The target is a plasmid stabilization protein from Fodinibius.

Target sequence: MVIKWTINAQENIRSIRDYLEGEKVHQDTISEVIGDIINVPARLKEHPKSGRKLPELDQENFREIFHNKYRIIYFLPEETPEIIYILNVIHGRQNIQPFLSHIWQRFLN

Starting binder: DEEDEYEIDSDDLLRLVLNGDPERLEAFLARAGRGPYNSYFRSAPVYRAYYRLFRALYRKTGDREALRRLDEAYQAFLARRRRQ

In silico complex, binder last:
């Protein structure tokens, strides 16, 4: 089992770090928050279906886990079951539509 | 393989973000985002993942125009890969 972070998920991590810095959060706390978000998905290696199905979709292979207020959205490809893709990380109460609209424009172009 | 360059594991991401060089992640993302070859979706598995995500989303909302554009983009993606 291998966890792979998409470019979009890496941008999400950068954006979370930038947001916390703009809020004047201490650097030690920022490092702990970011480090935890990146490390929490490791438990999916033993239990890949432990996250709930993404509530915005009704699809078995699109799932999420929570850490604090962050939604870590991941995909389980049926054709390559040894890989877990982290697709996005968003703040837990945000509508995902603005993130998807941004990715949608990239996808079309 | 270019897929390995752009989709990275958790250890690599930790190094990019937490290893005291915040500009390294920014430079990596800037390089990936500027690629004329659709860098965000160069990995076929990642492209198909987002294709399935948008398909499920737009089927649920009933947006038939978005579904048509999605299918056109997917066919263009398949055509480009056959030429490689």
């Amino acid at each position: 089992m291998v966890i792979k972070w998409t470019i979009n998920a890496q941008e999400n991590i950068r954006s979370i770090r930038d947001y916390l810095e703009g809020e004047k959060v201490h650097q030690d706390t920022i490092s702990e928050v970011i480090g935890d978000i990146i490390n929490v998905p490791a438990r999916l290696k033993e239990h890949p279906k432990s996250g709930r199905k993404l509530p915005e979709l009704d699809q078995e292979n699109f799932r999420e886990i929570f850490h604090n207020k962050y939604r870590i959205i991941y995909f389980l490809p049926e054709e390559t079951p040894e890989i877990i893709y982290i697709l996005n990380v968003i703040h837990g109460r945000q509508n995902i539509q603005p993130f998807l609209s941004h990715i949608w424009q990239r996808f079309l172009n | 393989d270019e897929e390995d360059e752009y989709e990275i594991d958790s250890d690599d991401l930790l190094r990019l973000v937490l290893n005291g060089d915040p500009e390294r992640l920014e430079a990596f993302l800037a390089r990936a985002g500027r690629g004329p070859y659709n860098s965000y979706f160069r990995s076929a598995p990642v492209y198909r993942a987002y294709y399935r995500l948008f398909r499920a989303l737009y089927r649920k909302t009933g947006d038939r125009e978005a579904l048509r554009r999605l299918d056109e983009a997917y066919q263009a993606f398949l055509a480009r890969r056959r030429r490689q």

All structures and binding outcomes here are computed predictions, not assay results.

Bearing I8Q+D9M, the binder is predicted to bind less strongly than the starting design, which remains the baseline. Binder I8 sits in a loop, hydrogen bonding backbone to backbone with target W5 and resting against Q10. Glutamine loses that pairing, while methionine at 9, like the aspartate before it, only grazes the target. Binder S10 and L13 also let go of W5. Loosening of this strand edge probably explains the loss, though neither change is tested alone.

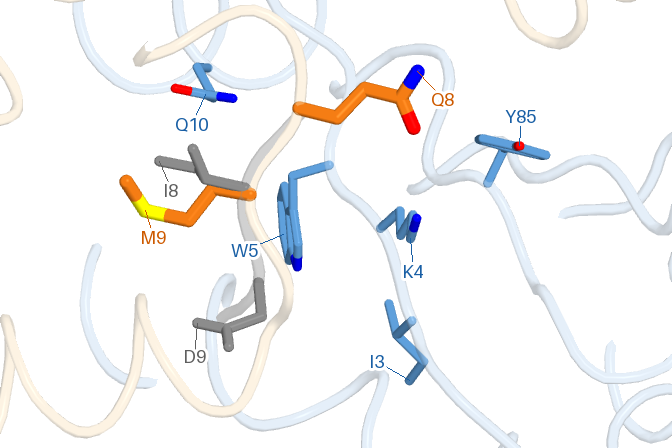
I8Q+D9M near target I3, K4, W5 and Q10, with old side chains in gray, new ones in orange and target residues in blue. The close-ups each come from a single predicted structure, whose polar contacts are dashed; the text goes by what most predictions agree on, which may be fewer bonds.

After L14P+L29Y, the predicted affinity is lower, so the baseline stays. In the binder's first helix, L14 lies against target I38, and proline keeps no steady contact. In the second helix, tyrosine at 29 gives up target E11 but reaches I7 and hydrogen bonds to Q10. Binder V17, L18 and L25 each lose some packing. Proline may distort the first helix, but the bulkier tyrosine could also be displacing its neighbors.

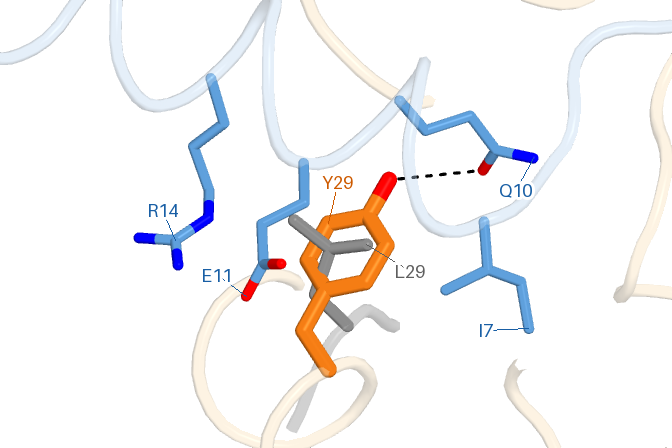
L29Y beside target I7, Q10, E11 and R14.

For A56Q, the predicted change in binding is a decrease, and alanine stays. This position in the binder's third helix touches Q59 in a target loop. Glutamine leans on target L57 instead, and the binder's own L57 loses its contact with that leucine. The longer side chain seems to get in the way of an existing hydrophobic contact.

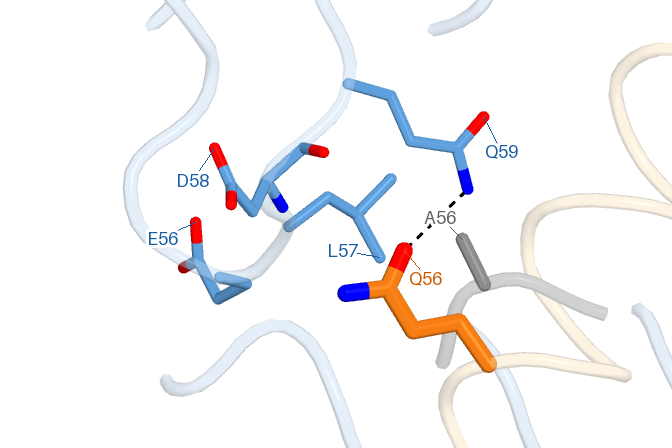
A56Q beside target E56, L57, D58 and Q59.

N38S is worth a look because it leaves predicted binding about where it was. Binder N38 is a loop residue that only brushes target R106, and serine does the same. Swapping small polar side chains appears to matter little at this edge, and the baseline keeps asparagine.

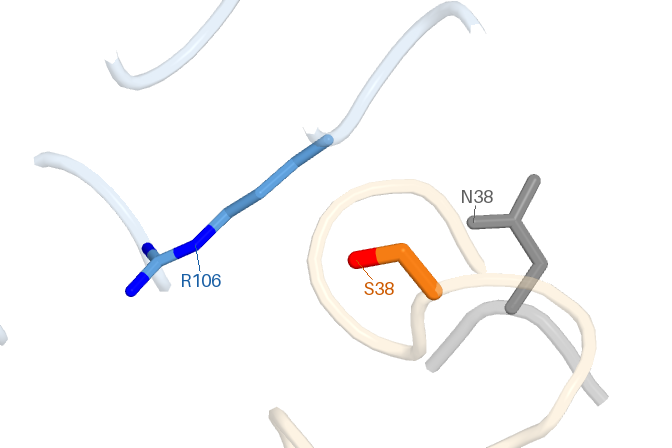
N38S near target R106.

When Y47F+L70F is applied, binding is expected to weaken, and the pair is dropped. Position 47, in the binder's third helix, contacts target F107 with or without its hydroxyl. L70, in the fourth helix, touches both target W104 and F107, whereas phenylalanine keeps only W104. Binder Y51 also comes away from F107. Despite some new packing elsewhere, poorer coverage of F107 is a plausible cause, although the two changes can't be separated.

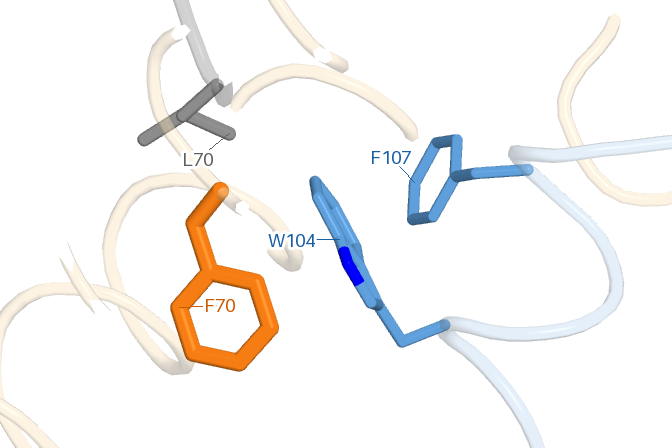
L70F beside target W104 and F107.

For predicted binding, A49S is very harmful, and it is discarded. Binder A49, in the third helix, sits against F75 on a target strand. With serine, no reliable bound arrangement emerges, so there are no new contacts to inspect. A likely reason is that a hydroxyl is costly to bury against a hydrophobic surface, and serine also favors a helix less than alanine does.

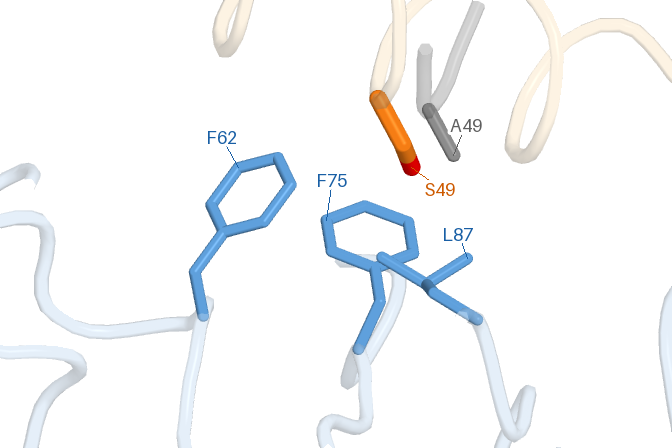
A49S near target F62, F75 and L87.

Bearing A49Y, the binder is again predicted to bind less strongly than the baseline, though the drop is smaller. Tyrosine keeps the contact with target F75, but neighboring binder Y50 loses its packing against L87. Together with the serine result, this suggests a snug site that wants something both small and nonpolar. Alanine stays.

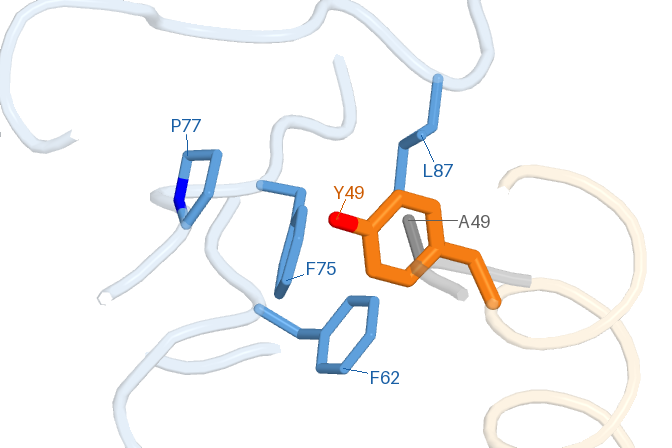
A49Y among target F62, F75, P77 and L87.

After L14G+Y50V, the predicted affinity is far lower, and the baseline is unchanged. The complex can no longer be modelled with confidence. Binder Y50 normally hydrogen bonds to target T6, N8, N88 and the backbone of L87, with its ring against L87, I103 and F107. Valine has neither the reach nor the hydroxyl for that job. Glycine at 14 removes the side chain that meets target I38 and may destabilize the first helix, so Y50V is a strong suspect without being the proven cause.

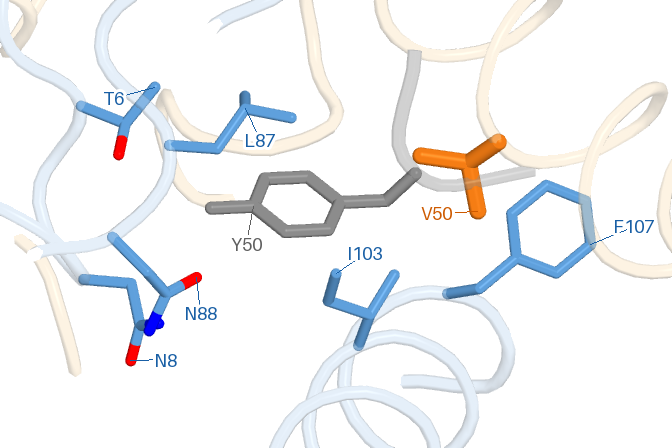
Y50V among target T6, N8, L87, N88, I103 and F107.

For Y58H, the predicted change in binding is essentially none, and tyrosine is kept. Both rings lie against target W104 from the binder's third helix. Binder A73 loses touch with target F107 at no evident cost. A smaller, more polar ring seems adequate here.

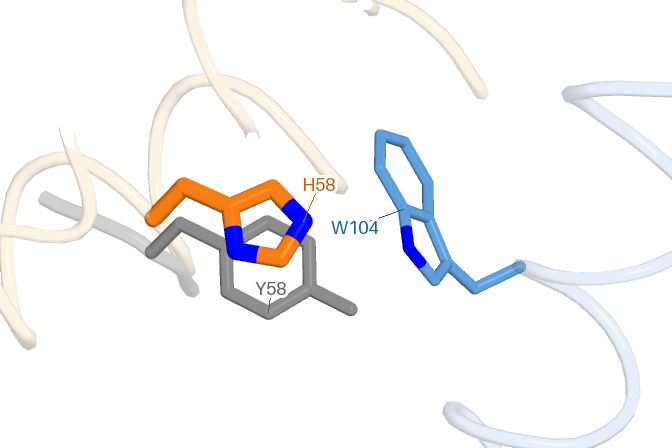
Y58H beside target W104.

E26D is worth a look because it improves predicted binding, and it becomes the new baseline. In the binder's second helix, E26 forms a salt bridge with target R14. Aspartate lies against R14 and makes its salt bridge with R17, about a turn farther along the same target helix. The shorter acid presumably fits this pair of arginines better. Elsewhere, binder R69 picks up target W104, while the binder's L57 loses the target's L57.

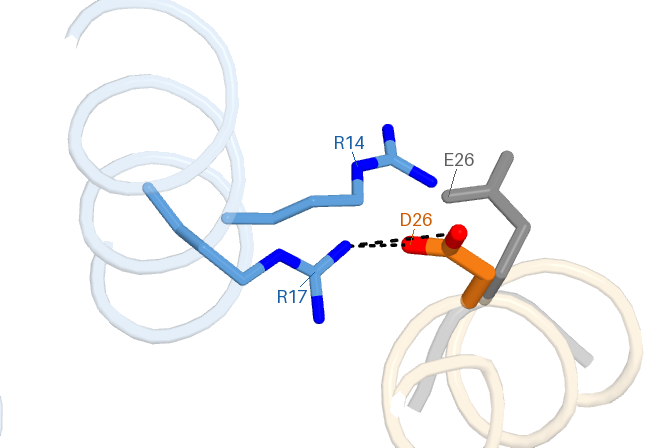
E26D beside target R14 and R17.

When A66Q is applied to this baseline, binding should stay about the same, so the change isn't kept. Binder A66, in the fourth helix, touches target W104. Glutamine preserves that contact and adds a hydrogen bond, but binder R69 loses W104 and V17 loses target I13. The gain and losses may cancel, or the new bond may be little better than one made with water.

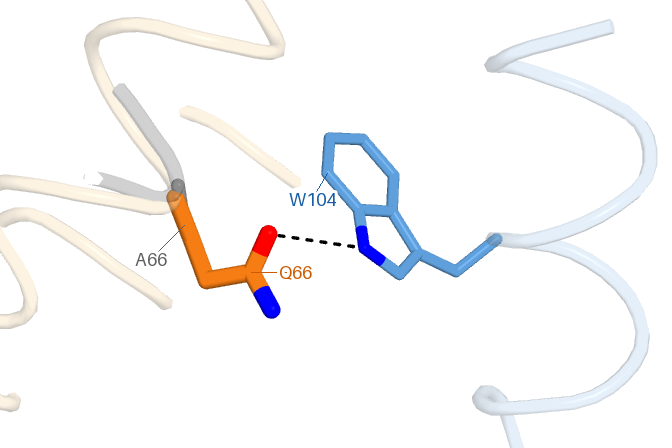
A66Q beside target W104.

For predicted binding, P22K+Y58W is of little consequence, and the baseline stands. Binder P22, in a loop, hydrogen bonds through its backbone to target R17. Lysine replaces this with packing against R17 and a salt bridge to D18, perhaps an even trade. Tryptophan at 58 contacts target W104 as tyrosine and histidine do, which fits a position that accepts rings of various sizes.

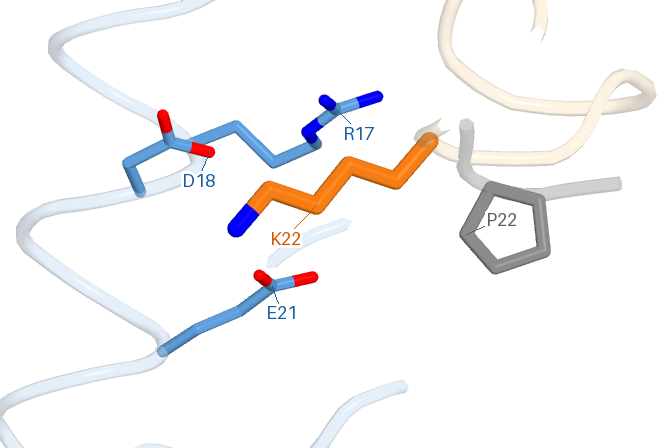
P22K near target R17, D18 and E21.

Bearing I8L+L14R, the binder is predicted to bind more strongly, and both changes join E26D in the baseline. Leucine at 8 keeps the backbone pairing with target W5 and the contact with Q10, both of which slip in the variant carrying glutamine. Arginine at 14 gives up close packing against target I38 and only skims I38 and N39. The contacts don't explain the gain or show which change provides it. They do suggest that leucine at 14 is dispensable, so the earlier proline and glycine variants probably suffer from more than a missing I38 contact.

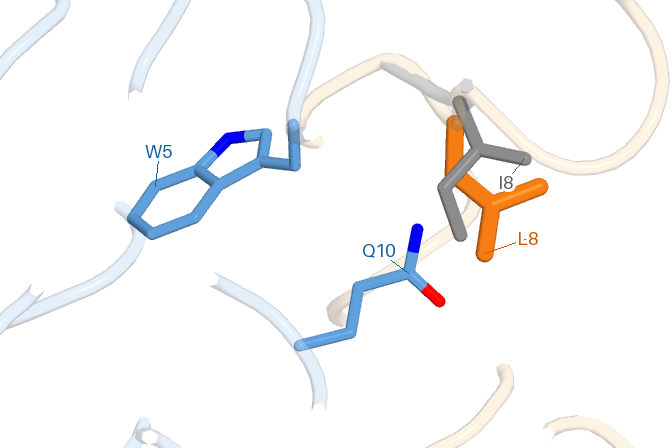
I8L beside target W5 and Q10.

After A56Q on this updated baseline, the predicted affinity is lower, and alanine is retained again. Binder A56 now touches both target L57 and Q59, while glutamine keeps only Q59. Farther along the helix, binder Y50 loses its hydrogen bonds to target T6 and the L87 backbone, along with its packing against N8. The details differ from the earlier attempt, but both suggest that the longer side chain disturbs how the third helix sits.

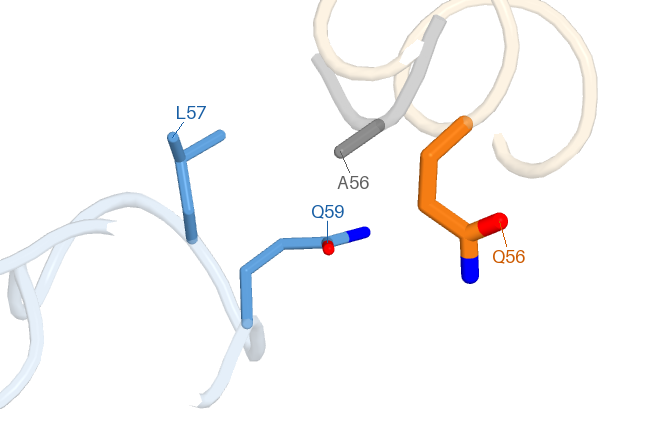
A56Q beside target L57 and Q59.

For Y6M, the predicted change in binding is a decrease, so tyrosine stays. In the binder's opening loop, either residue rests against target I7 and hydrogen bonds through its backbone to Q10. The contacts therefore don't account for the loss. One guess is that a rigid ring covers I7 better than a flexible chain.

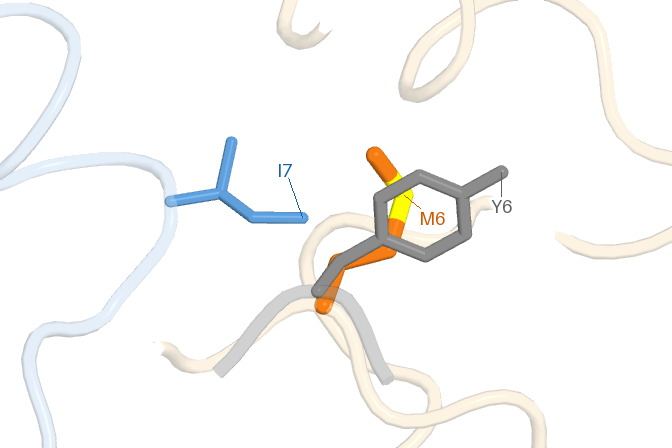
Y6M beside target I7.

L18F+L29M is worth a look because it sharply impairs predicted binding, and neither change is kept. Binder L18, in the first helix, meets target S31 and I34, and phenylalanine adds G35. Methionine at 29 keeps target Q10, E11 and R14 and adds I7. Only the contact between binder V17 and target I13 disappears, which hardly explains so large a drop. Crowding between the helices is possible, and a side chain that touches more residues does not necessarily fit better.

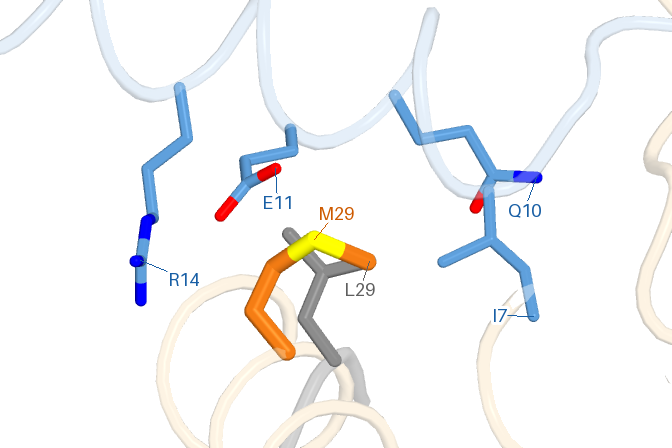
L29M among target I7, Q10, E11 and R14.

When Y37P+L57F is applied, binding is expected to strengthen, and both changes are carried forward. In the binder's third helix, phenylalanine at 57 keeps the contact with target L57 and extends to Q97 and L100, plausibly covering more hydrophobic surface. In the loop before that helix, proline at 37 keeps target N109 and adds R106, while binder N38 gains a backbone hydrogen bond to the R106 backbone. Proline may hold the loop in a suitable shape. Binder Y50 loses its bond to target N88, F41 loses I103 and A73 loses F107, apparently at an acceptable cost. Either change, or both, could supply the gain.

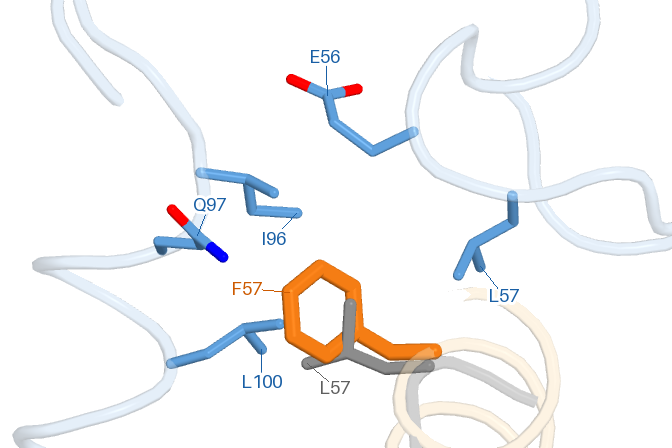
L57F among target E56, L57, I96, Q97 and L100.

The best design overall carries I8L+L14R+E26D+Y37P+L57F. It is predicted to bind far better than the starting design, and its interface is modelled with confidence.

Final binder: DEEDEYELDSDDLRRLVLNGDPERLDAFLARAGRGPPNSYFRSAPVYRAYYRLFRAFYRKTGDREALRRLDEAYQAFLARRRRQ

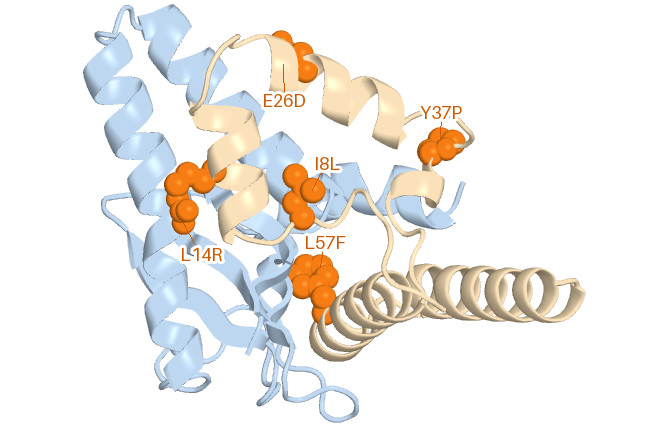
The final complex, with the target in pale blue, the binder in pale orange and side chains that differ from the start as orange spheres.

The predictions favor a binder whose third helix fits closely against the target's hydrophobic strands and C-terminal helix. That means alanine at binder 49 against target F75, alanine at 56 by the L57 and Q59 loop, and tyrosine at 50 to combine ring packing with hydrogen bonds to T6 and the L87 backbone. Large hydrophobic side chains, including binder F54, F57 and L70, cover the patch formed by target L100, I103, W104 and F107. Proline at binder 37 appears to suit the loop beside target R106.

On the target's N-terminal side, the predictions favor tyrosine at binder 6 against I7, an aliphatic residue at 8 that preserves the backbone pairing with W5, and aspartate at 26 for R14 and R17. The leucines at binder 18 and 29 are best left in place, though their replacements are only tested in pairs. Binder positions 22, 38, 58 and 66 look more forgiving, and 14 accepts arginine.

The predictions argue against polar or bulky residues at binder 49 and glutamine at 56, and, less directly, against shrinking Y50, uncovering target F107 or putting proline or glycine at binder 14.